Interviewer: The target is an anti-anti-sigma factor from Mycolicibacterium: MSTAWQSATVVRISAGGEVDAANSERLARYVFRYGANCRHLILDLSGVEFFAVDAFSTLRTIGHRCATAQVNWTLIPSRAVSRVLTLADPRGVLLSDALIAS

The starting design is an 83-residue minibinder: SIVFKKVLKVGKKVAKKLPKSQKKELEKKIKDFKKALKTKDQQLKEDNAIIVLLLVAPFSRQNPGLHKYIPKANKYSREVADL

Predicted structure:
């Protein structure tokens, strides 16, 4: 996982490989720690090759925390993440105020 | 496929132990999955298996006594993805 500030208020947090039950909470904690004090979070999961069904709950948690903190966020999915999003949230309403990059 | 039988089994086991509203939601997806399994559409079978597991995982996490099903939901979702 990596962190790159795009500006004083925009942070990009990137993850790749596999996201599953063993590491999805660690992803959330990383986002909350290194995304603190941003106005816009870019969560870049474009490098994720496998995304477990339980990891979708982690995205909802991130979205809820962003909404509570009045932080805008953009999710950049991989093919694996997109597959799960399409099946879990076909109406695009479960990830609080997320902008989903295609 | 053996993984589809595993998904059906875990879905039914969890559904029996869920509170009324969560049970009803999961049973609807299990019914849809059973219908998909009667078709020749492999993608539809895989999609519906994932949909069942997308309910099994969070419902198991939200209910004490069901946490043992979380590893199965994640394992089976990987097995379906590998099909």
């Amino acid at each position: 996982m990596s962190t790159a500030w795009q500006s004083a208020t925009v942070v990009r947090i990137s993850a790749g490989g596999e996201v599953d039950a063993a590491n999805s909470e660690r992803l959330a904690r990383y986002v909350f720690r290194y995304g603190a004090n941003c106005r816009h979070l870019i969560l870049d999961l474009s490098g994720v090759e496998f995304f477990a069904v339980d990891a979708f709950s982690t995205l909802r948690t991130i979205g809820h925390r962003c909404a509570t903190a009045q932080v805008n966020w953009t999710l950049i999915p991989s093919r694996a993440v997109s597959r799960v999003l399409t099946l879990a949230d076909p109406r695009g309403v479960l990830l609080s105020d997320a902008l989903i990059a295609s | 496929s053996i993984v589809f039988k595993k998904v059906l089994k875990v879905g039914k086991k969890v559904a029996k132990k869920l509170p009324k509203s969560q049970k009803k939601e999961l049973e609807k997806k299990i019914k849809d999955f059973k219908k998909a399994l009667k078709t020749k559409d492999q993608q539809l079978k895989e999609d519906n298996a994932i949909i069942v597991l997308l309910l099994v995982a969070p419902f198991s996490r939200q209910n004490p006594g069901l946490h043992k099903y979380i590893p199965k939901a994640n394992k089976y979702s990987r097995e379906v993805a590998d099909l």

How does it sit?

Designer: It binds through helices 3 and 4. Helix 3 lays I50, I51, L53 and L54 across a hydrophobic patch formed by the target's V53, L87 and A88, with salt bridges on either side. Helix 4 reaches the target loops carrying E18, D20 and F50. All structures and binding effects here are computed and would need testing by experiment.

Interviewer: The binder's R61, on helix 3, forms a salt bridge with target D54. What does R61L do?

Designer: It scores below the parent sequence, the best design so far, and has no reliable pose. Leucine cannot pair with a carboxylate, which may matter in this starting arrangement.

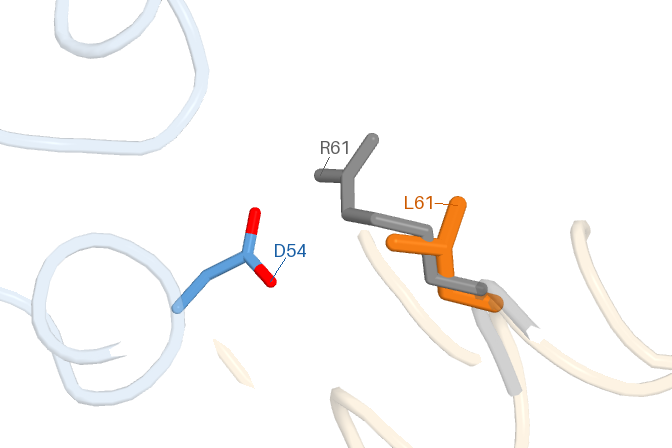
R61L beside target D54, with the old side chain gray, the new one orange and target residues blue. Throughout, dashed lines are the polar contacts of just the one model drawn; the text goes by what most predictions agree on, which may be fewer bonds.

Interviewer: On the same helix, L53 rests against the target's V53. And L53M?

Designer: It is predicted to weaken binding, and the placement becomes uncertain. Methionine is also hydrophobic, so its longer, more flexible shape may be the difficulty.

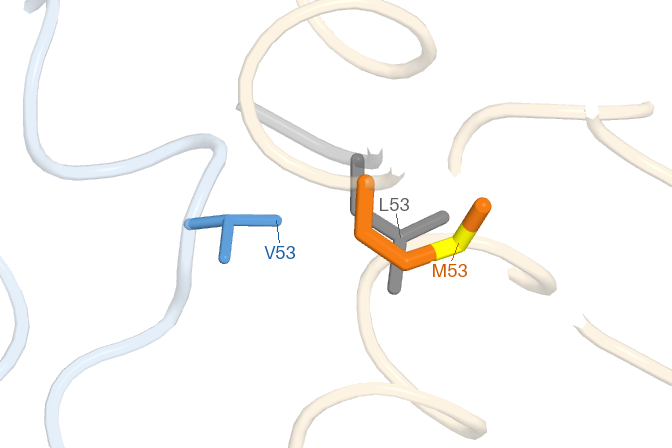
L53M near target V53.

Interviewer: What about Q43H+A73S? Q43 on helix 3 grazes target R83, and A73 on helix 4 grazes target V53.

Designer: The pair scores below the parent sequence, without a dependable pose. Such marginal contacts don't explain that, and either mutation could be responsible.

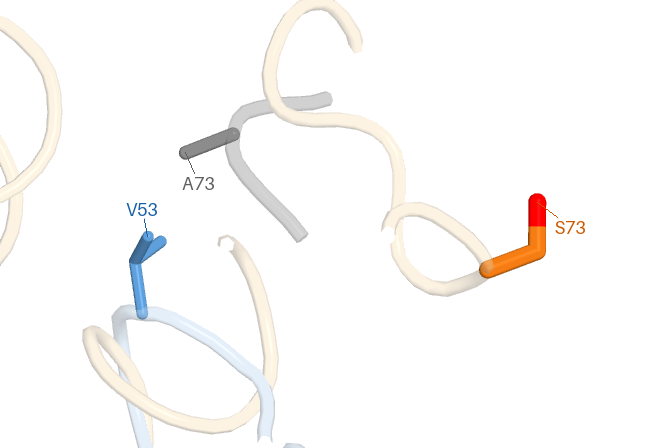
A73S overlaid on the parent pose, near target V53.

Interviewer: Suppose that alanine alone changes, as A73M.

Designer: Predicted binding weakens, and no clear pose emerges. A long side chain may not fit so close to target V53.

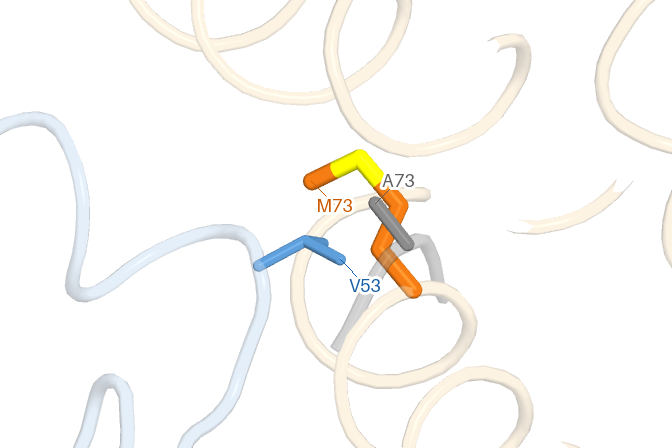
A73M near target V53.

Interviewer: The binder's D47 pairs with target R83 and leans on L87, while its N74 touches target D54 and hydrogen-bonds to that residue's backbone. How does D47Y+N74Y fare?

Designer: It scores below the parent sequence and cannot be placed with confidence. Bulky rings replace small polar groups and remove a charge pair, though I can't apportion the loss.

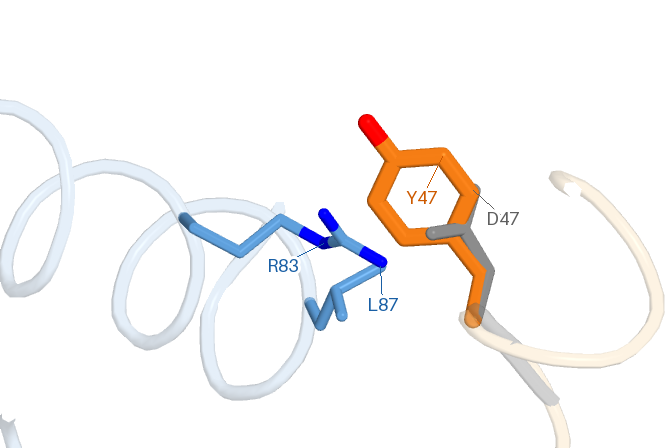
D47Y overlaid on the parent pose, with target R83 and L87.

Interviewer: Take I51V+I70K+R78I. I51 contacts target L87, I70 brushes target D54, and R78 bridges to target E18 and D20 while lying against F50.

Designer: Together they are predicted to weaken binding, leaving the pose unresolved. Removing arginine from an acidic patch is a plausible cause, but the other mutations may contribute.

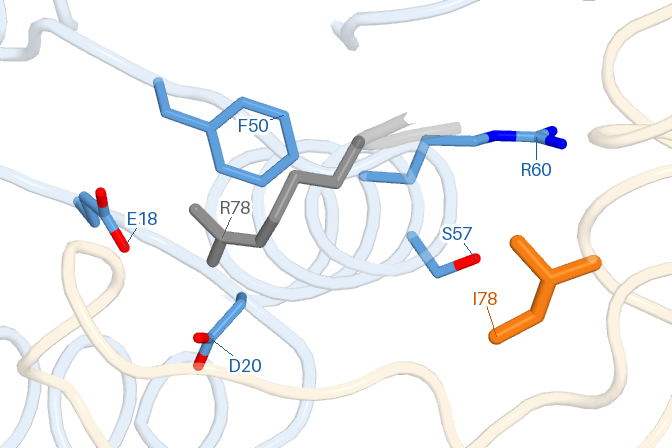
R78I overlaid on the parent pose, with target E18, D20, F50, S57 and R60.

Interviewer: K68G+S77Q+D82N all fall on helix 4. Only S77 has a steady contact, with target V53.

Designer: This design scores above the parent sequence and replaces it. Q77 reaches target F50, A52 and V53 and hydrogen-bonds to the backbone of F51 and V53, while G68 and N82 stay clear. The binder's I50 picks up target R83, but N74 loses its backbone bond and A81 leaves target F50. Glutamine's reach to exposed backbone probably helps, although no design isolates it.

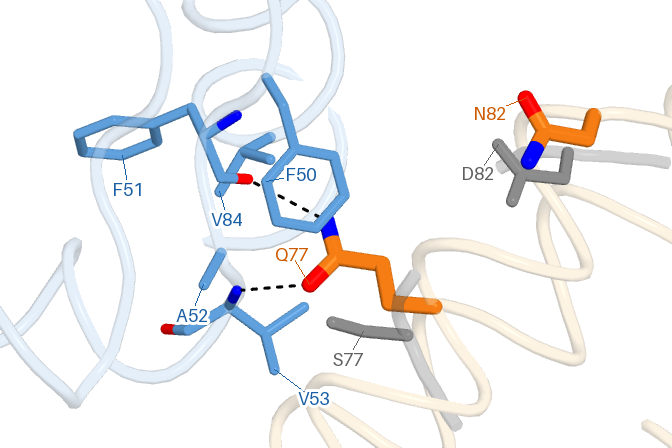
S77Q and D82N, with target F50, F51, A52, V53 and V84.

Interviewer: The binder's L54 sits among target V53, L87 and A88, and I70 now rests on target D54. What follows from L54I+I70H?

Designer: They are predicted to strengthen binding, and both carry forward. I54 keeps the same partners, and H70 hydrogen-bonds to target D54. R61 loses its salt bridge to that aspartate, so the bridge is dispensable here. Histidine may compensate, or isoleucine may fit better.

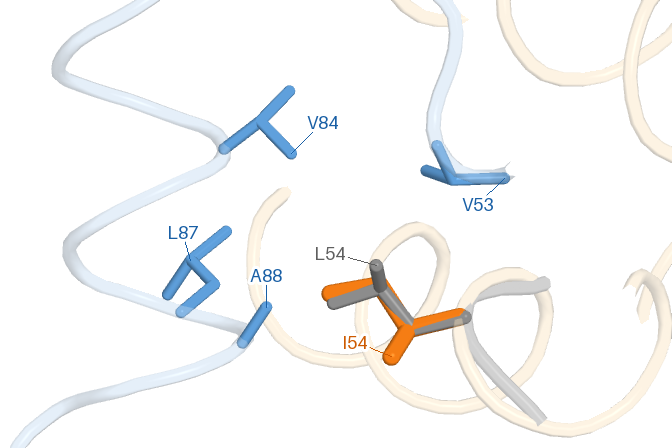
L54I with target V53, V84, L87 and A88.

Interviewer: V80 on helix 4 has no lasting contact with the target. Does V80I matter?

Designer: It scores above the parent sequence and is kept. I80 makes no steady contact either, so the interface offers no explanation. Better packing within the binder is one possibility.

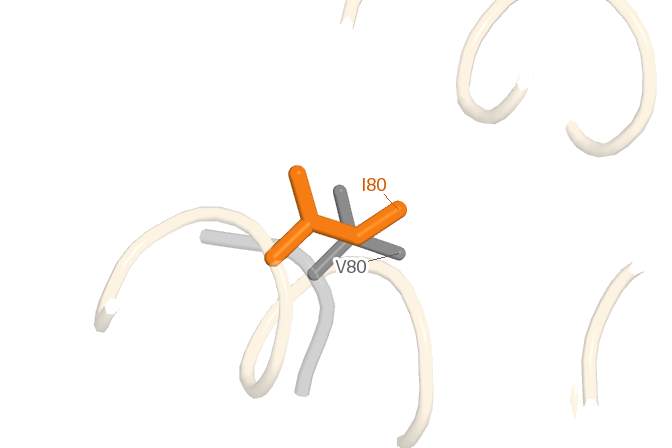
V80I, with no target residue close enough to draw.

Interviewer: Back on helix 3, Q43 skims target R83. What about Q43K?

Designer: Predicted binding is about unchanged, so Q43 stays. Lysine skims that arginine too, probably too loosely for the like charges to matter.

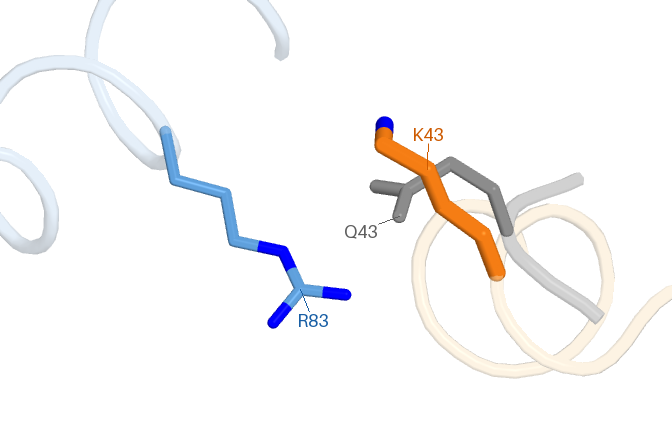
Q43K near target R83.

Interviewer: Consider I50S+Q77N. The binder's I50 lies against target R83 and L87, and Q77 holds the target's F50 to V53 stretch.

Designer: That design scores far below the parent sequence, with no trustworthy pose. Serine gives up hydrophobic surface, and asparagine, one carbon shorter than glutamine, may fall short of the backbone. Either or both could explain the drop.

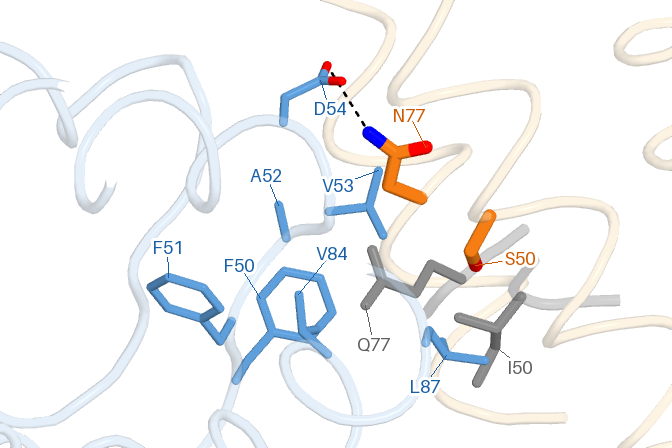
Q77N and I50S, with target F50, F51, A52, V53, D54, V84 and L87.

Interviewer: How about P58E+H70I? P58 on helix 3 has no regular target partner, and H70 touches and hydrogen-bonds to target D54.

Designer: The combination is predicted to strengthen binding and becomes the parent sequence. E58 just reaches target R60, and I70 rests on target D54 without the hydrogen bond, which is evidently not required. Replacing proline may steady the helix, but that is an inference from a paired change.

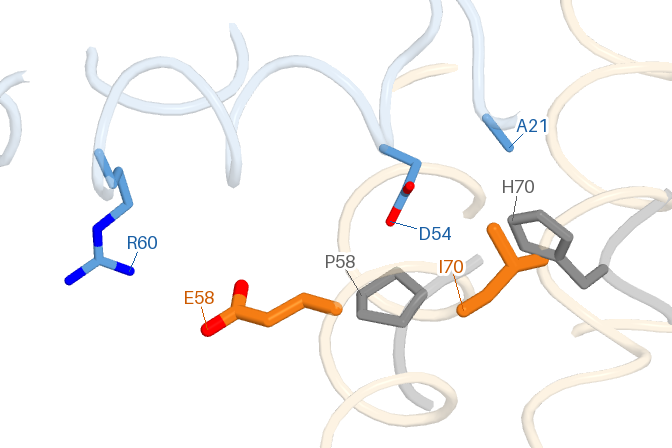
H70I and P58E, with target A21, D54 and R60.

Interviewer: P71 on helix 4 is another proline without a steady target contact. And P71K?

Designer: It scores about level with the parent sequence and is not kept. Lysine finds no partner, and removing this proline brings no evident benefit.

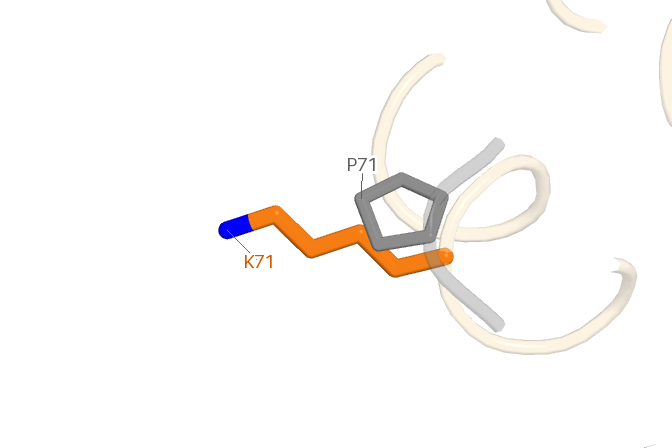
P71K, with no target residue within drawing range.

Interviewer: K75, further along that helix, also sits clear of the target. What does K75S do?

Designer: Predicted binding hardly moves, so K75 remains. Serine stays clear too, suggesting this charge contributes little.

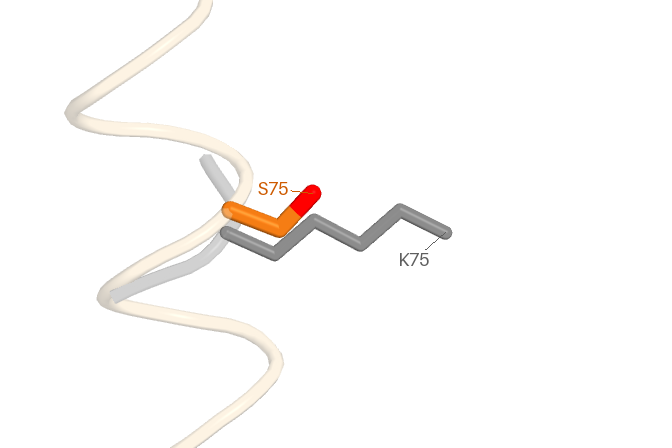
K75S, with no target residue near enough to show.

Interviewer: And N63H, in a binder loop that doesn't consistently touch the target?

Designer: The design scores about the same, and the parent sequence stands. Histidine doesn't engage the target either.

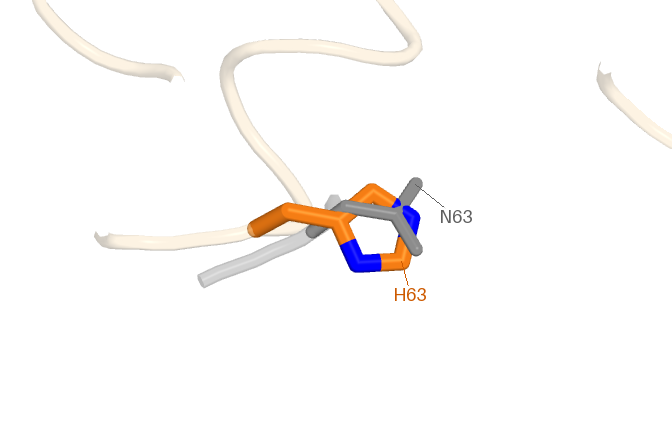
N63H, with no target residue close enough to include.

Interviewer: The binder's I54 nestles among target V53, L87 and A88. What happens with I54F?

Designer: Phenylalanine is predicted to strengthen binding and carries forward. It keeps target V53 and A88 and trades L87 for F56, so the larger ring probably fills this hydrophobic site better. The binder's E58 also forms a salt bridge with target R60, although R61 comes close to that same positive charge.

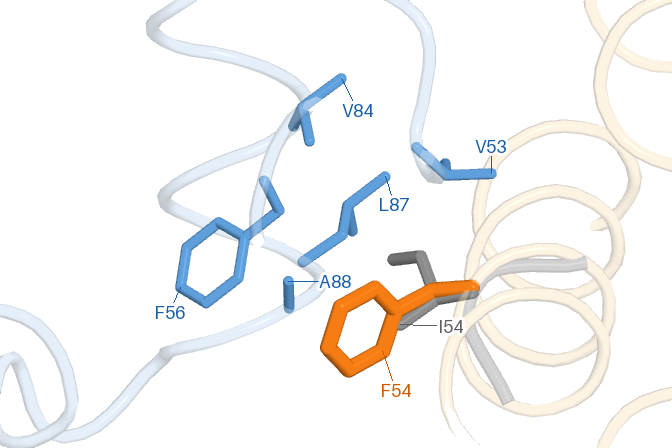
I54F with target V53, F56, V84, L87 and A88.

Interviewer: Then E58Y+I70M+A73T. E58 has that salt bridge, I70 contacts target D54, and A73 now has no steady partner.

Designer: This scores above the parent sequence and is adopted. Y58 lies against target R60 and hydrogen-bonds to it, M70 only brushes target D54, and T73 lightly touches target V53 and D54. R61 no longer crowds target R60, and I50 loses target R83. Tyrosine suits arginine by offering both a flat face and a hydroxyl, but the credit belongs to the three mutations together.

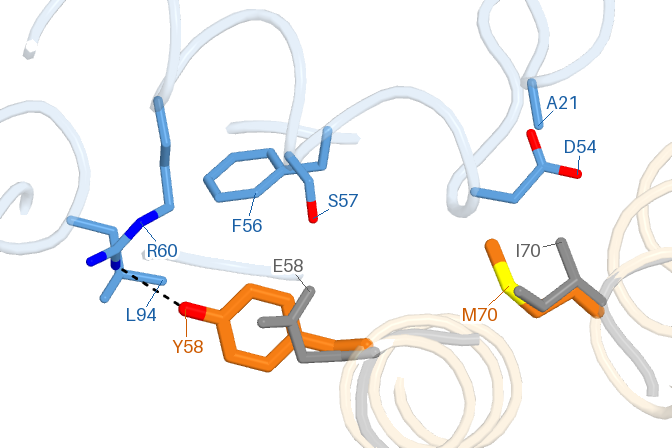
E58Y and I70M, with target A21, D54, F56, S57, R60 and L94.

Interviewer: Which design is best overall?

Designer: That one. It scores far above the start, with a confidently predicted interface, and carries L54F+P58Y+K68G+I70M+A73T+S77Q+V80I+D82N. Its sequence is: SIVFKKVLKVGKKVAKKLPKSQKKELEKKIKDFKKALKTKDQQLKEDNAIIVLFLVAYFSRQNPGLHGYMPKTNKYQREIANL

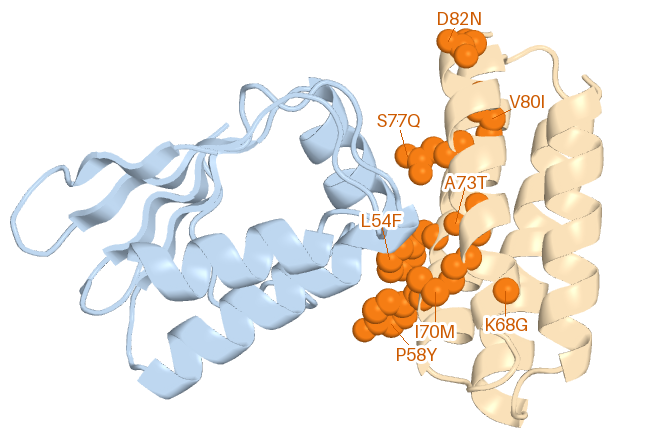
The final complex, with the target pale blue, the binder pale orange and side chains that differ from the start as orange spheres.

Interviewer: So what does this target want from a binder?

Designer: The predictions favor a hydrophobic center on helix 3: isoleucines at binder positions 50 and 51 against target L87, and an aromatic ring at 54 against target V53, F56 and A88. Around it, they favor complementary polar groups. The binder's E46 and D47 pair with target R83, and Y58 meets target R60. On helix 4, N74 hydrogen-bonds to target D20, R78 pairs with target E18 and D20, and Q77 reaches the backbone of target F51 and V53. Isoleucine at binder position 80 also helps, for reasons the contacts don't reveal.

They disfavor methionine at binder positions 53 and 73 and leucine at 61, at least in the starting design. Shortening 50 and 77, or removing the charge at 47 or 78, also looks risky, though those mutations appear only in combinations.